# Side-chain swaps in a minibinder against an HI0074 family protein

The target is an HI0074 family nucleotidyltransferase substrate binding protein from the Bacteroidota/Chlorobiota group.

Target sequence: MENDHKDTRWGQGFANFKKAFGQLEKFVNHGSLNEMEEQGLIKAFEYTYELGWKTLQDLLAHKGYQGITGPKPVIEQCFSDGYIADGKGWARIQKSRNLTSHTYNDKTAREIVIGIKSEYVKLLQDLNLKLEAERSGNQGAIFEGE

Starting binder sequence: SEEDERSRKLWLDVAEGYKEIGGGAKGLRAIFTFLREHPEDKGLSEEMVDELERMAEEMMKKERQ

Predicted structure:
């Protein structure tokens, strides 16, 4: 019953999120990055974050929520429901993401790179593990029959 | 040089991974747009940028199926 989520919208989104996160990890694990590679890291982070919160939006819709759209309301509800453990960390992710969408200087880009490597990649990894557990039905945090 | 080749390998590896993502053309296009705006940057040749663009176009064509 609940293990047939491969055909669900959130399950398809999660599969894409997982693959995008893998590309982000390639930049993170590359070692020292030049300026072009740092911009690639930032773009990979933007894309992975976008897929992550959109997957969570679809998951909430699958669970019967209505009208919860956009990154901030989605993340807040997911923190309340336990899909996200570190609400403050995800608020920092959102701030950094907004800075990549606006004018930034070299200092801002560097701060975002540091944040990705030191904090955000772990938060995205935690989400990856949480959604994998939800997809397999093992963790109970997003149990359909609650 | 070795740095250029190492960078080229990273970018190709990332681009190949994006090819496997449904809708991944959007992510690759974001990277490609930046690379085309900085043609004299070290680490990517014009040939490499052209190859990434071709891959992104292929992905968008498949996504329309």
């Amino acid at each position: 019953m609940e293990n047939d989520h491969k055909d669900t919208r959130w399950g398809q989104g999660f599969a894409n999120f997982k693959k995008a996160f893998g590309q982000l990890e390639k930049f993170v694990n590359h070692g020292s990055l030049n300026e072009m590679e740092e911009q690639g890291l930032i773009k990979a982070f933007e894309y992975t974050y976008e897929l992550g919160w959109k997957t969570l939006q679809d998951l909430l819709a699958h669970k019967g929520y209505q009208g919860i759209t956009g990154p901030k309301p989605v993340i807040e509800q997911c923190f309340s429901d336990g899909y996200i453990a570190d609400g403050k960390g995800w608020a920092r992710i959102q701030k950094s993401r907004n800075l990549t969408s606006h004018t930034y200087n070299d200092k801002t880009a560097r701060e975002i790179v540091i944040g990705i490597k030191s904090e955000y990649v772990k938060l995205l990894q935690d989400l990856n593990l949480k959604l994998e557990a939800e997809r397999s039905g093992n963790q109970g945090a997003i149990f359909e029959g609650e | 040089s070795e740095e250029d080749e190492r960078s080229r390998k990273l970018w190709l590896d990332v681009a190949e991974g994006y090819k496997e993502i449904g809708g991944g053309a959007k992510g690759l296009r974001a990277i490609f747009t930046f690379l085309r705006e900085h043609p004299e940057d070290k680490g990517l040749s014009e040939e490499m940028v052209d190859e990434l663009e071709r891959m992104a176009e292929e992905m968008m064509k498949k996504e329309r199926q």

Nothing here is measured: every structure and every effect on binding is a model's prediction.

## The first helix

Q: Does swapping binder leucine 10 to asparagine leave less predicted affinity than the starting design, our first incumbent?

A: Yes, far less. Leu10 nestles among the target's Lys26, Phe27, His30 and Glu37. With Asn10, the model cannot place the binder reliably. A small polar amide is probably a poor substitute for a hydrocarbon beside an aromatic ring.

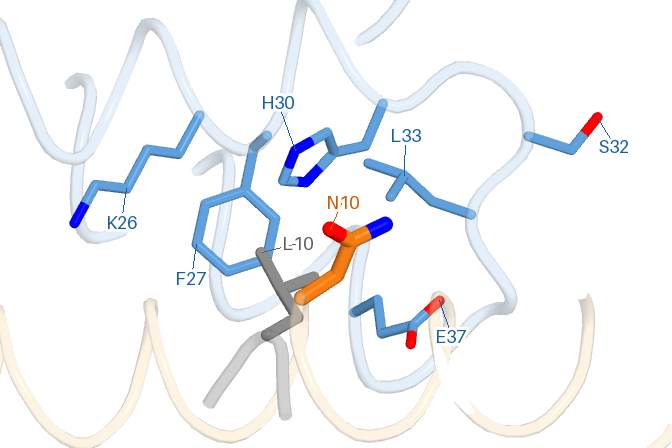
Leucine 10 to asparagine, with the old side chain gray, the new one orange, and target Lys26, Phe27, His30, Ser32, Leu33 and Glu37 blue. Here and below, any dashes link polar atoms that lie close in one sampled model; the discussion ignores those that don't recur across predictions.

Q: Should I expect leucine 10 to valine, together with leucine 35 to glutamine, to leave binding intact or change it?

A: Expect a large change for the worse. No trustworthy complex emerges. Valine may be too short to fill Leu10's place, while glutamine puts a polar group where the second helix meets target Met36. Either swap could be responsible.

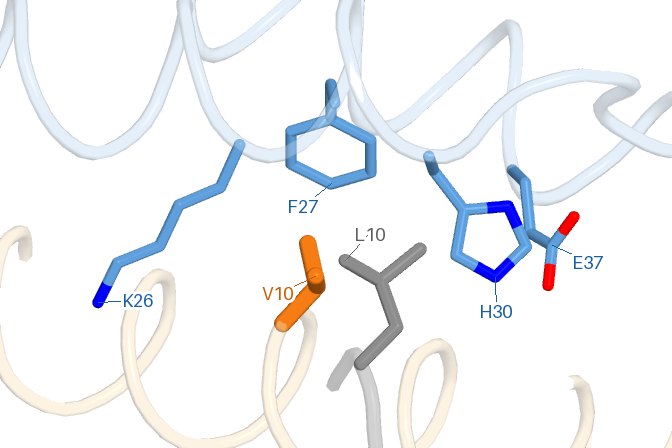
Leucine 10 to valine, beside target Lys26, Phe27, His30 and Glu37.

Q: Does serine 7 to glycine raise, lower or preserve predicted binding?

A: It lowers it. Binder Ser7 hydrogen-bonds to target Glu37, and with glycine the binder's placement becomes uncertain. Glycine lacks the hydroxyl and tends to loosen helices, and both effects could matter.

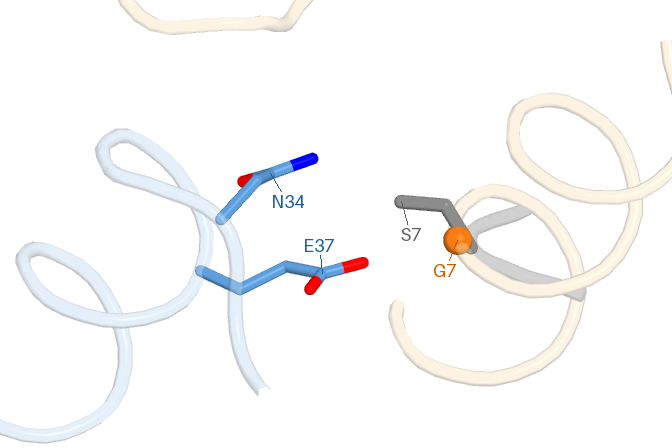
Serine 7 to glycine, near target Asn34 and Glu37.

## Around the target's Met36

Q: I only have budget for variants predicted to improve binding. Does leucine 35 to arginine qualify?

A: It qualifies; predicted binding goes up, and this variant becomes the incumbent. Binder Arg35 rests against target Met36 as leucine did, plausibly using its long hydrocarbon stem. Binder Phe34 and His38 also gain contact with target Tyr104, so the benefit may be indirect.

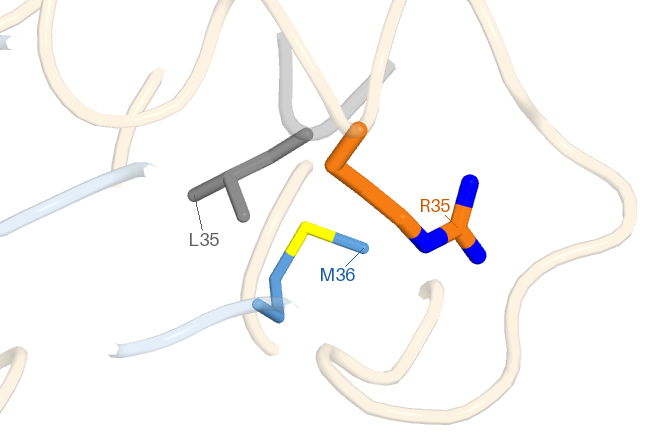
Leucine 35 to arginine, next to target Met36.

Q: Does the glycine 43 to isoleucine variant retain less modelled affinity than the incumbent?

A: Yes, much less. Gly43, in a binder loop, only grazes target Asn34 and Met36, whereas Ile43 presses against Asn34. Elsewhere, binder Gly23 gains a backbone hydrogen bond to target Tyr47, and binder Ala30 meets target Lys43. These gains don't explain the drop; perhaps the loop needs glycine's flexibility.

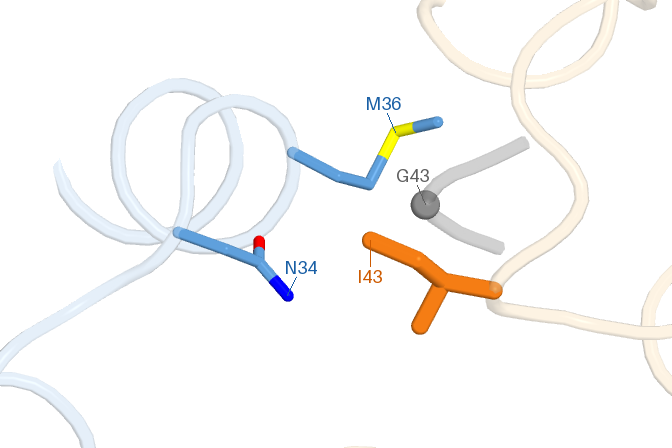
Glycine 43 to isoleucine, with target Asn34 and Met36.

Q: Should I expect aspartate 41 to lysine to change binding or leave it intact?

A: Expect a large change for the better, giving a new incumbent that also keeps Arg35. In the same binder loop, Asp41 touches only target Met36. Lys41 keeps that contact, lies against target Tyr104, hydrogen-bonds to its backbone and forms a salt bridge with target Asp106. A long, positive side chain seems to suit this acidic neighbor much better than a short, negative one.

Binder Phe34 also reaches target Thr103. The Gly23 and Ala30 contacts of the previous variant appear too, but its poor showing suggests they are not enough alone.

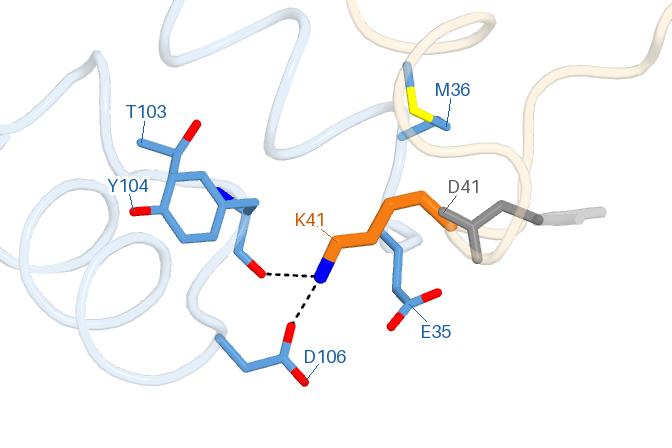
Aspartate 41 to lysine, with the old binder overlaid on the new pose, near target Glu35, Met36, Thr103, Tyr104 and Asp106.

## Facing the target's Lys43, Tyr47 and Asn16

Q: Does alanine 30 to aspartate raise, lower or preserve computed binding?

A: It roughly preserves it, so the incumbent stays. On the binder's second helix, Asp30 keeps alanine's contact with target Lys43 and adds a salt bridge to it, while binder Ile21 loses touch with target Tyr47. The charge pair may only repay the cost of shedding water.

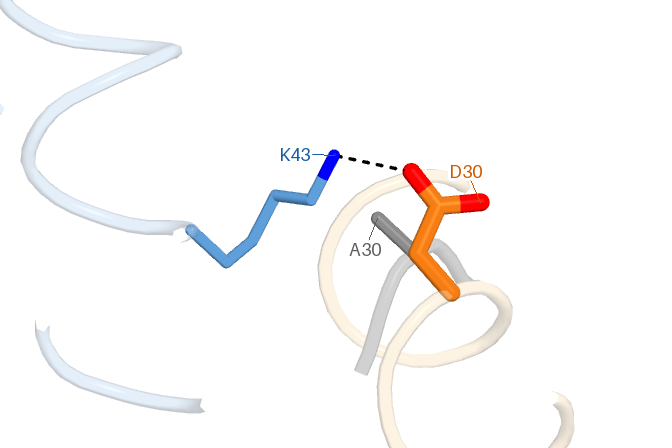
Alanine 30 to aspartate, beside target Lys43.

Q: If I only pay for predicted gains, does glycine 22 to proline qualify?

A: It doesn't; predicted binding is about flat. In the loop between the binder's first two helices, Gly22 makes a backbone hydrogen bond to target Asn16. Pro22 merely brushes target Asn16 and Tyr47, and binder Gly23 loses its bond to Tyr47. Proline's rigidity may offset those losses.

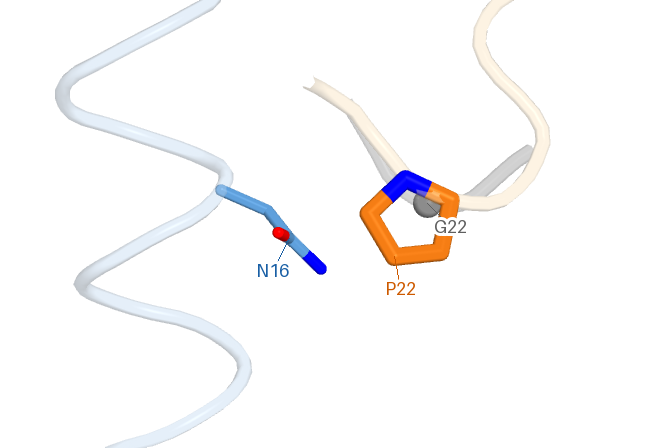
Glycine 22 to proline, near target Asn16.

Q: Does the variant with glycine 23 to glutamate and glycine 24 to serine hold less predicted affinity than the incumbent?

A: Yes, far less. Binder Glu23 skims target Tyr47 without glycine's backbone hydrogen bond, and Ser24 loses Gly24's faint contact there. Binder Gly22 also lets go of target Asn16, although binder Gly43 gains a backbone bond to target Asn34. Added side chains may distort this turn, but neither swap can be singled out.

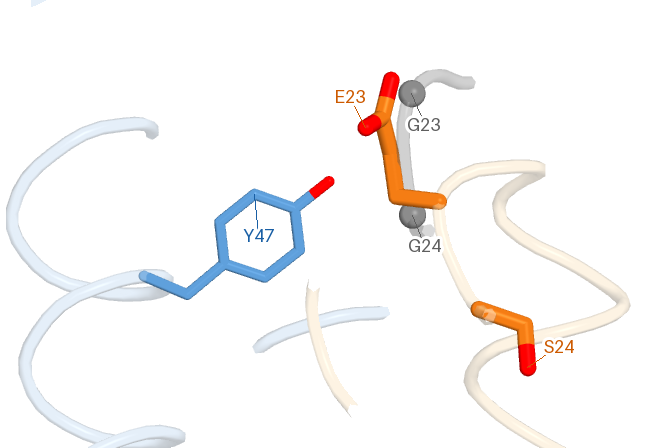
Glycine 23 to glutamate and glycine 24 to serine, with target Tyr47.

Q: Should I expect glycine 22 to proline plus glycine 27 to phenylalanine to leave binding intact or change it?

A: Expect a change for the better, and both swaps join the incumbent. Binder Gly27, on the second helix, has no lasting target contact, but the new ring settles against the target's Phe27, Lys43 and Ala44. Binder Pro22 trades glycine's hydrogen bond for packing against target Asn16. Since proline alone is neutral, the ring probably supplies the gain by filling unused space, though the two may cooperate.

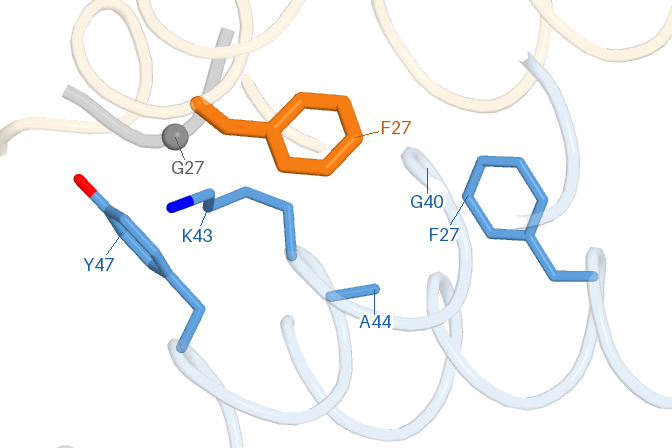
Glycine 27 to phenylalanine, among target Phe27, Gly40, Lys43, Ala44 and Tyr47.

Q: Does glutamate 20 to glutamine raise, lower or preserve predicted binding?

A: It preserves it, more or less, and is not kept. At the end of the binder's first helix, Gln20 loses glutamate's packing against target Lys19 but retains the backbone hydrogen bond to it. The negative charge appears dispensable.

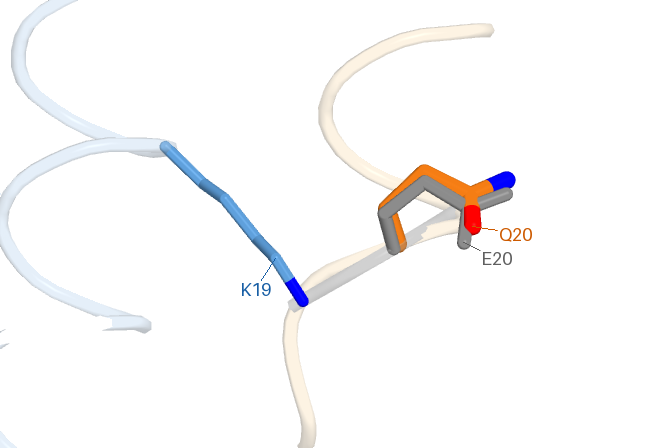
Glutamate 20 to glutamine, beside target Lys19.

## Near the target's Tyr104

Q: My budget covers only improvements. Does histidine 38 to asparagine make the cut?

A: It doesn't; computed binding hardly moves. His38, just past the binder's second helix, leans on target Tyr104, which the smaller Asn38 scarcely reaches. That ring contact seems to contribute little.

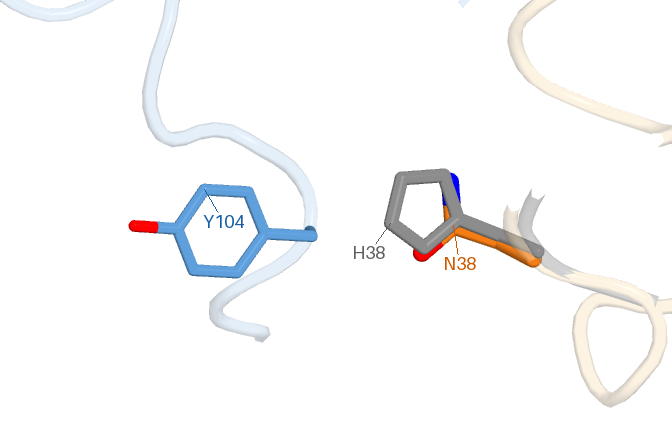
Histidine 38 to asparagine, next to target Tyr104.

Q: Does phenylalanine 34 to asparagine, with leucine 44 to valine, leave less modelled affinity than the incumbent?

A: Yes, a great deal less. Binder Phe34 spans target Met36, Gln39, Thr103 and Tyr104, while Asn34 reaches only Met36. In the binder's loop, Val44 still touches Met36 as leucine did, but His38 and Lys41 both lose Tyr104. New contacts from binder Phe27 to target Gly40 and binder Gly43 to target Asn34 don't compensate. Losing the ring is a plausible cause, but neither swap is tested alone.

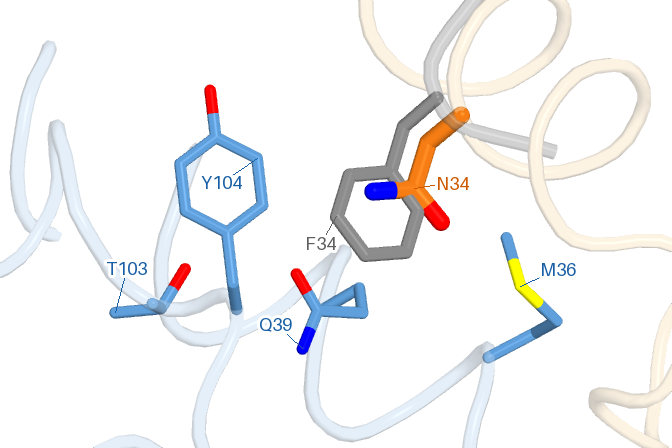
Phenylalanine 34 to asparagine, with target Met36, Gln39, Thr103 and Tyr104.

## Along the two contact helices

Q: Should I expect valine 14 to alanine and lysine 42 to arginine to change binding together, or leave it intact?

A: Expect it essentially intact, so neither is adopted. Binder Ala14 keeps valine's contact with target Phe27 but loses target Lys26. Binder Leu10's packing and Asp13's backbone bond to that lysine go too, as does a hydrogen bond from binder Arg6 to target His30. Binder Phe27 picks up target Gly40.

In the loop, binder Arg42 hydrogen-bonds to target Glu35 and Met36 just as lysine does. Those bonds involve backbone atoms, which may explain the tolerance there.

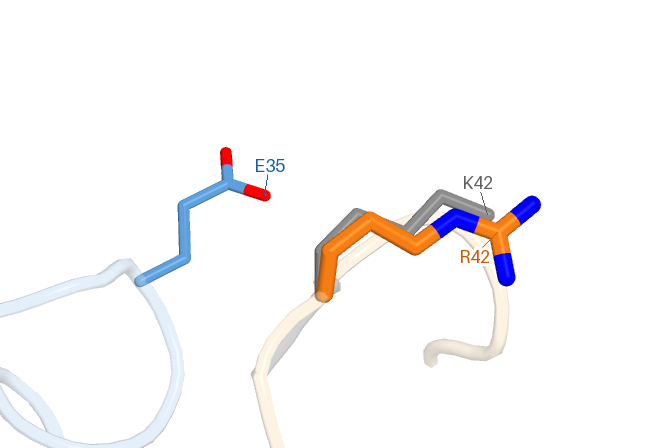
Lysine 42 to arginine, near target Glu35.

Q: Does alanine 15 to leucine raise, lower or preserve predicted binding?

A: It lowers it. Neither side chain at this first-helix position makes a persistent target contact. Binder Lys41 shifts from target Met36 to Glu35, and binder Phe27 gains target Gly40, but the contacts offer no clear explanation.

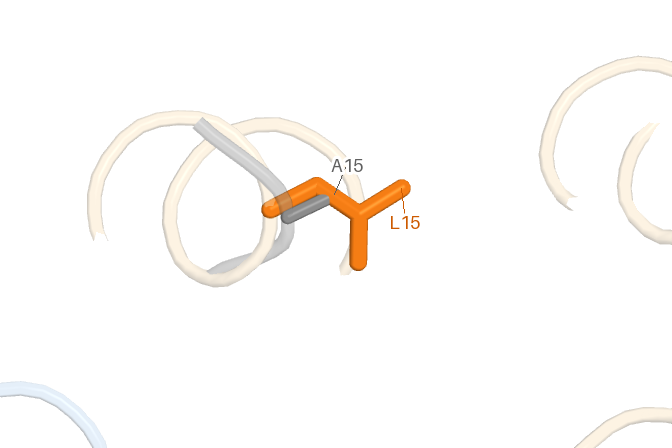
Alanine 15 to leucine, with no target residue close enough to draw.

Q: With Pro22 and Phe27 now in the binder, does alanine 30 to aspartate qualify as an improvement?

A: It doesn't; predicted binding is again about flat. Binder Asp30 once more adds a salt bridge to its contact with target Lys43, this time as binder Gly23 loses its bond to target Tyr47. In both settings, an attractive-looking charge pair brings no net benefit.

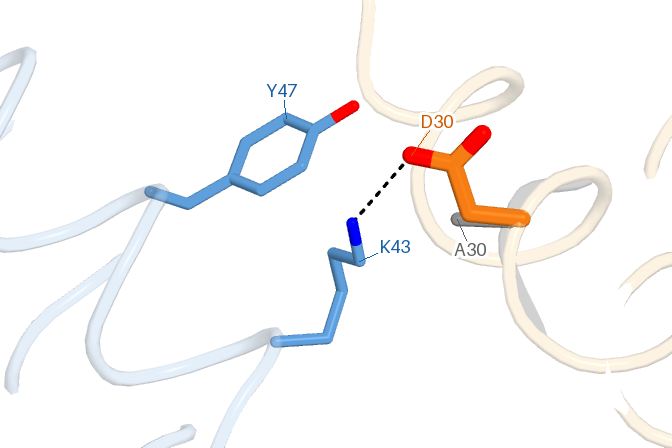
Alanine 30 to aspartate, with target Lys43 and Tyr47.

Q: Does the lysine 26 to alanine variant retain less predicted affinity than the incumbent?

A: No, it retains about the same, and the incumbent stands. On the binder's second helix, Lys26 and Ala26 alike only graze target Tyr47, so there is probably little to lose. Binder Gly23's bond to that tyrosine disappears without evident cost.

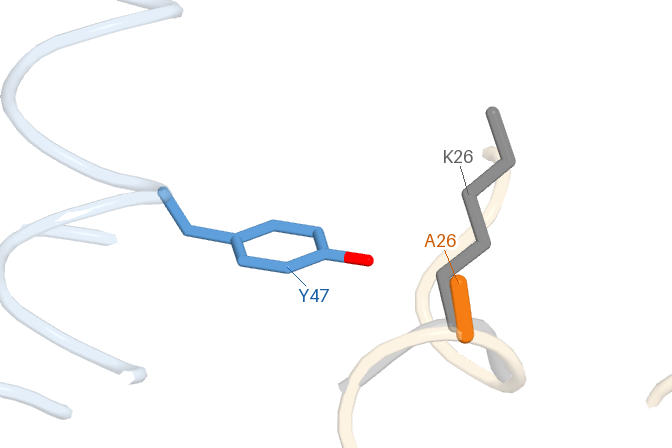
Binder lysine 26 to alanine, near target Tyr47.

Q: Should I expect alanine 30 to glutamine to leave binding intact or change it?

A: Expect it to stay much as it is, so alanine remains. Binder Gln30 rests on target Lys43 just as Ala30 does, and its longer side chain adds no new interaction.

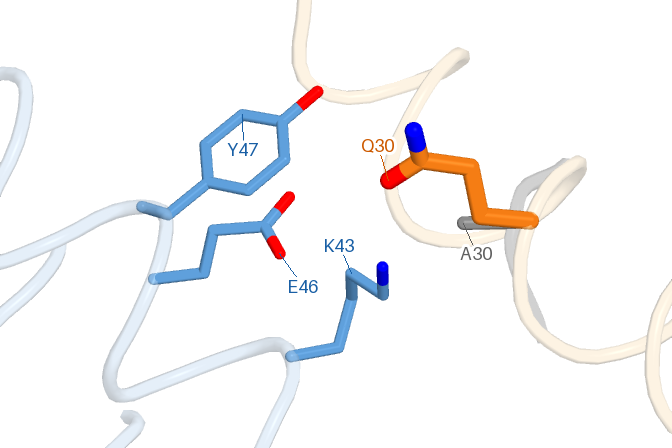
Alanine 30 to glutamine, beside target Lys43, Glu46 and Tyr47.

## The whole interface

The best design carries leucine 35 to arginine, aspartate 41 to lysine, glycine 22 to proline and glycine 27 to phenylalanine. It is predicted to bind far better than the start, with a confidently modelled interface.

Final binder sequence: SEEDERSRKLWLDVAEGYKEIPGGAKFLRAIFTFRREHPEKKGLSEEMVDELERMAEEMMKKERQ

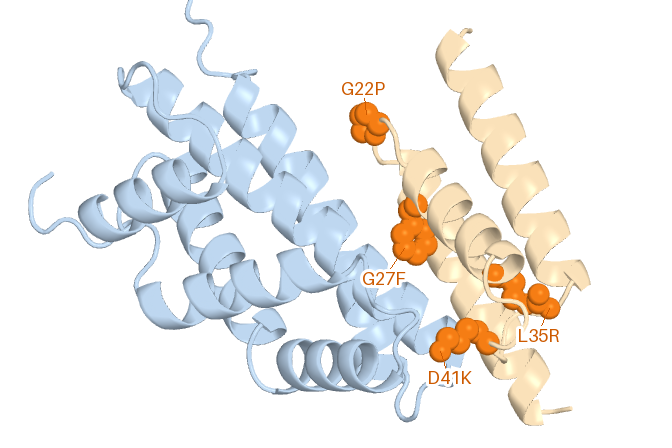
The final complex, with the target pale blue, the binder pale orange and side chains that differ from the start as orange spheres.

The predictions favor large hydrophobic side chains along both contact helices. Binder Leu10 and Trp11 (never varied here) meet the target's Phe27, joined by an aromatic ring at binder position 27, while binder Phe34 stretches from target Met36 to Tyr104. Around these, they favor serine at binder position 7 for target Glu37, arginine over leucine at 35, and above all a long, positive side chain at 41 that reaches target Tyr104 and Asp106.

They disfavor asparagine at binder position 10, glycine at 7, leucine at 15 and isoleucine at 43. Paired swaps also suggest caution about shrinking the binder's Phe34 and Leu44 or replacing its Gly23 and Gly24. Binder positions 14, 20, 26, 30, 38 and 42 tolerate the swaps tried, but none of those improves predicted binding, even when it adds a salt bridge.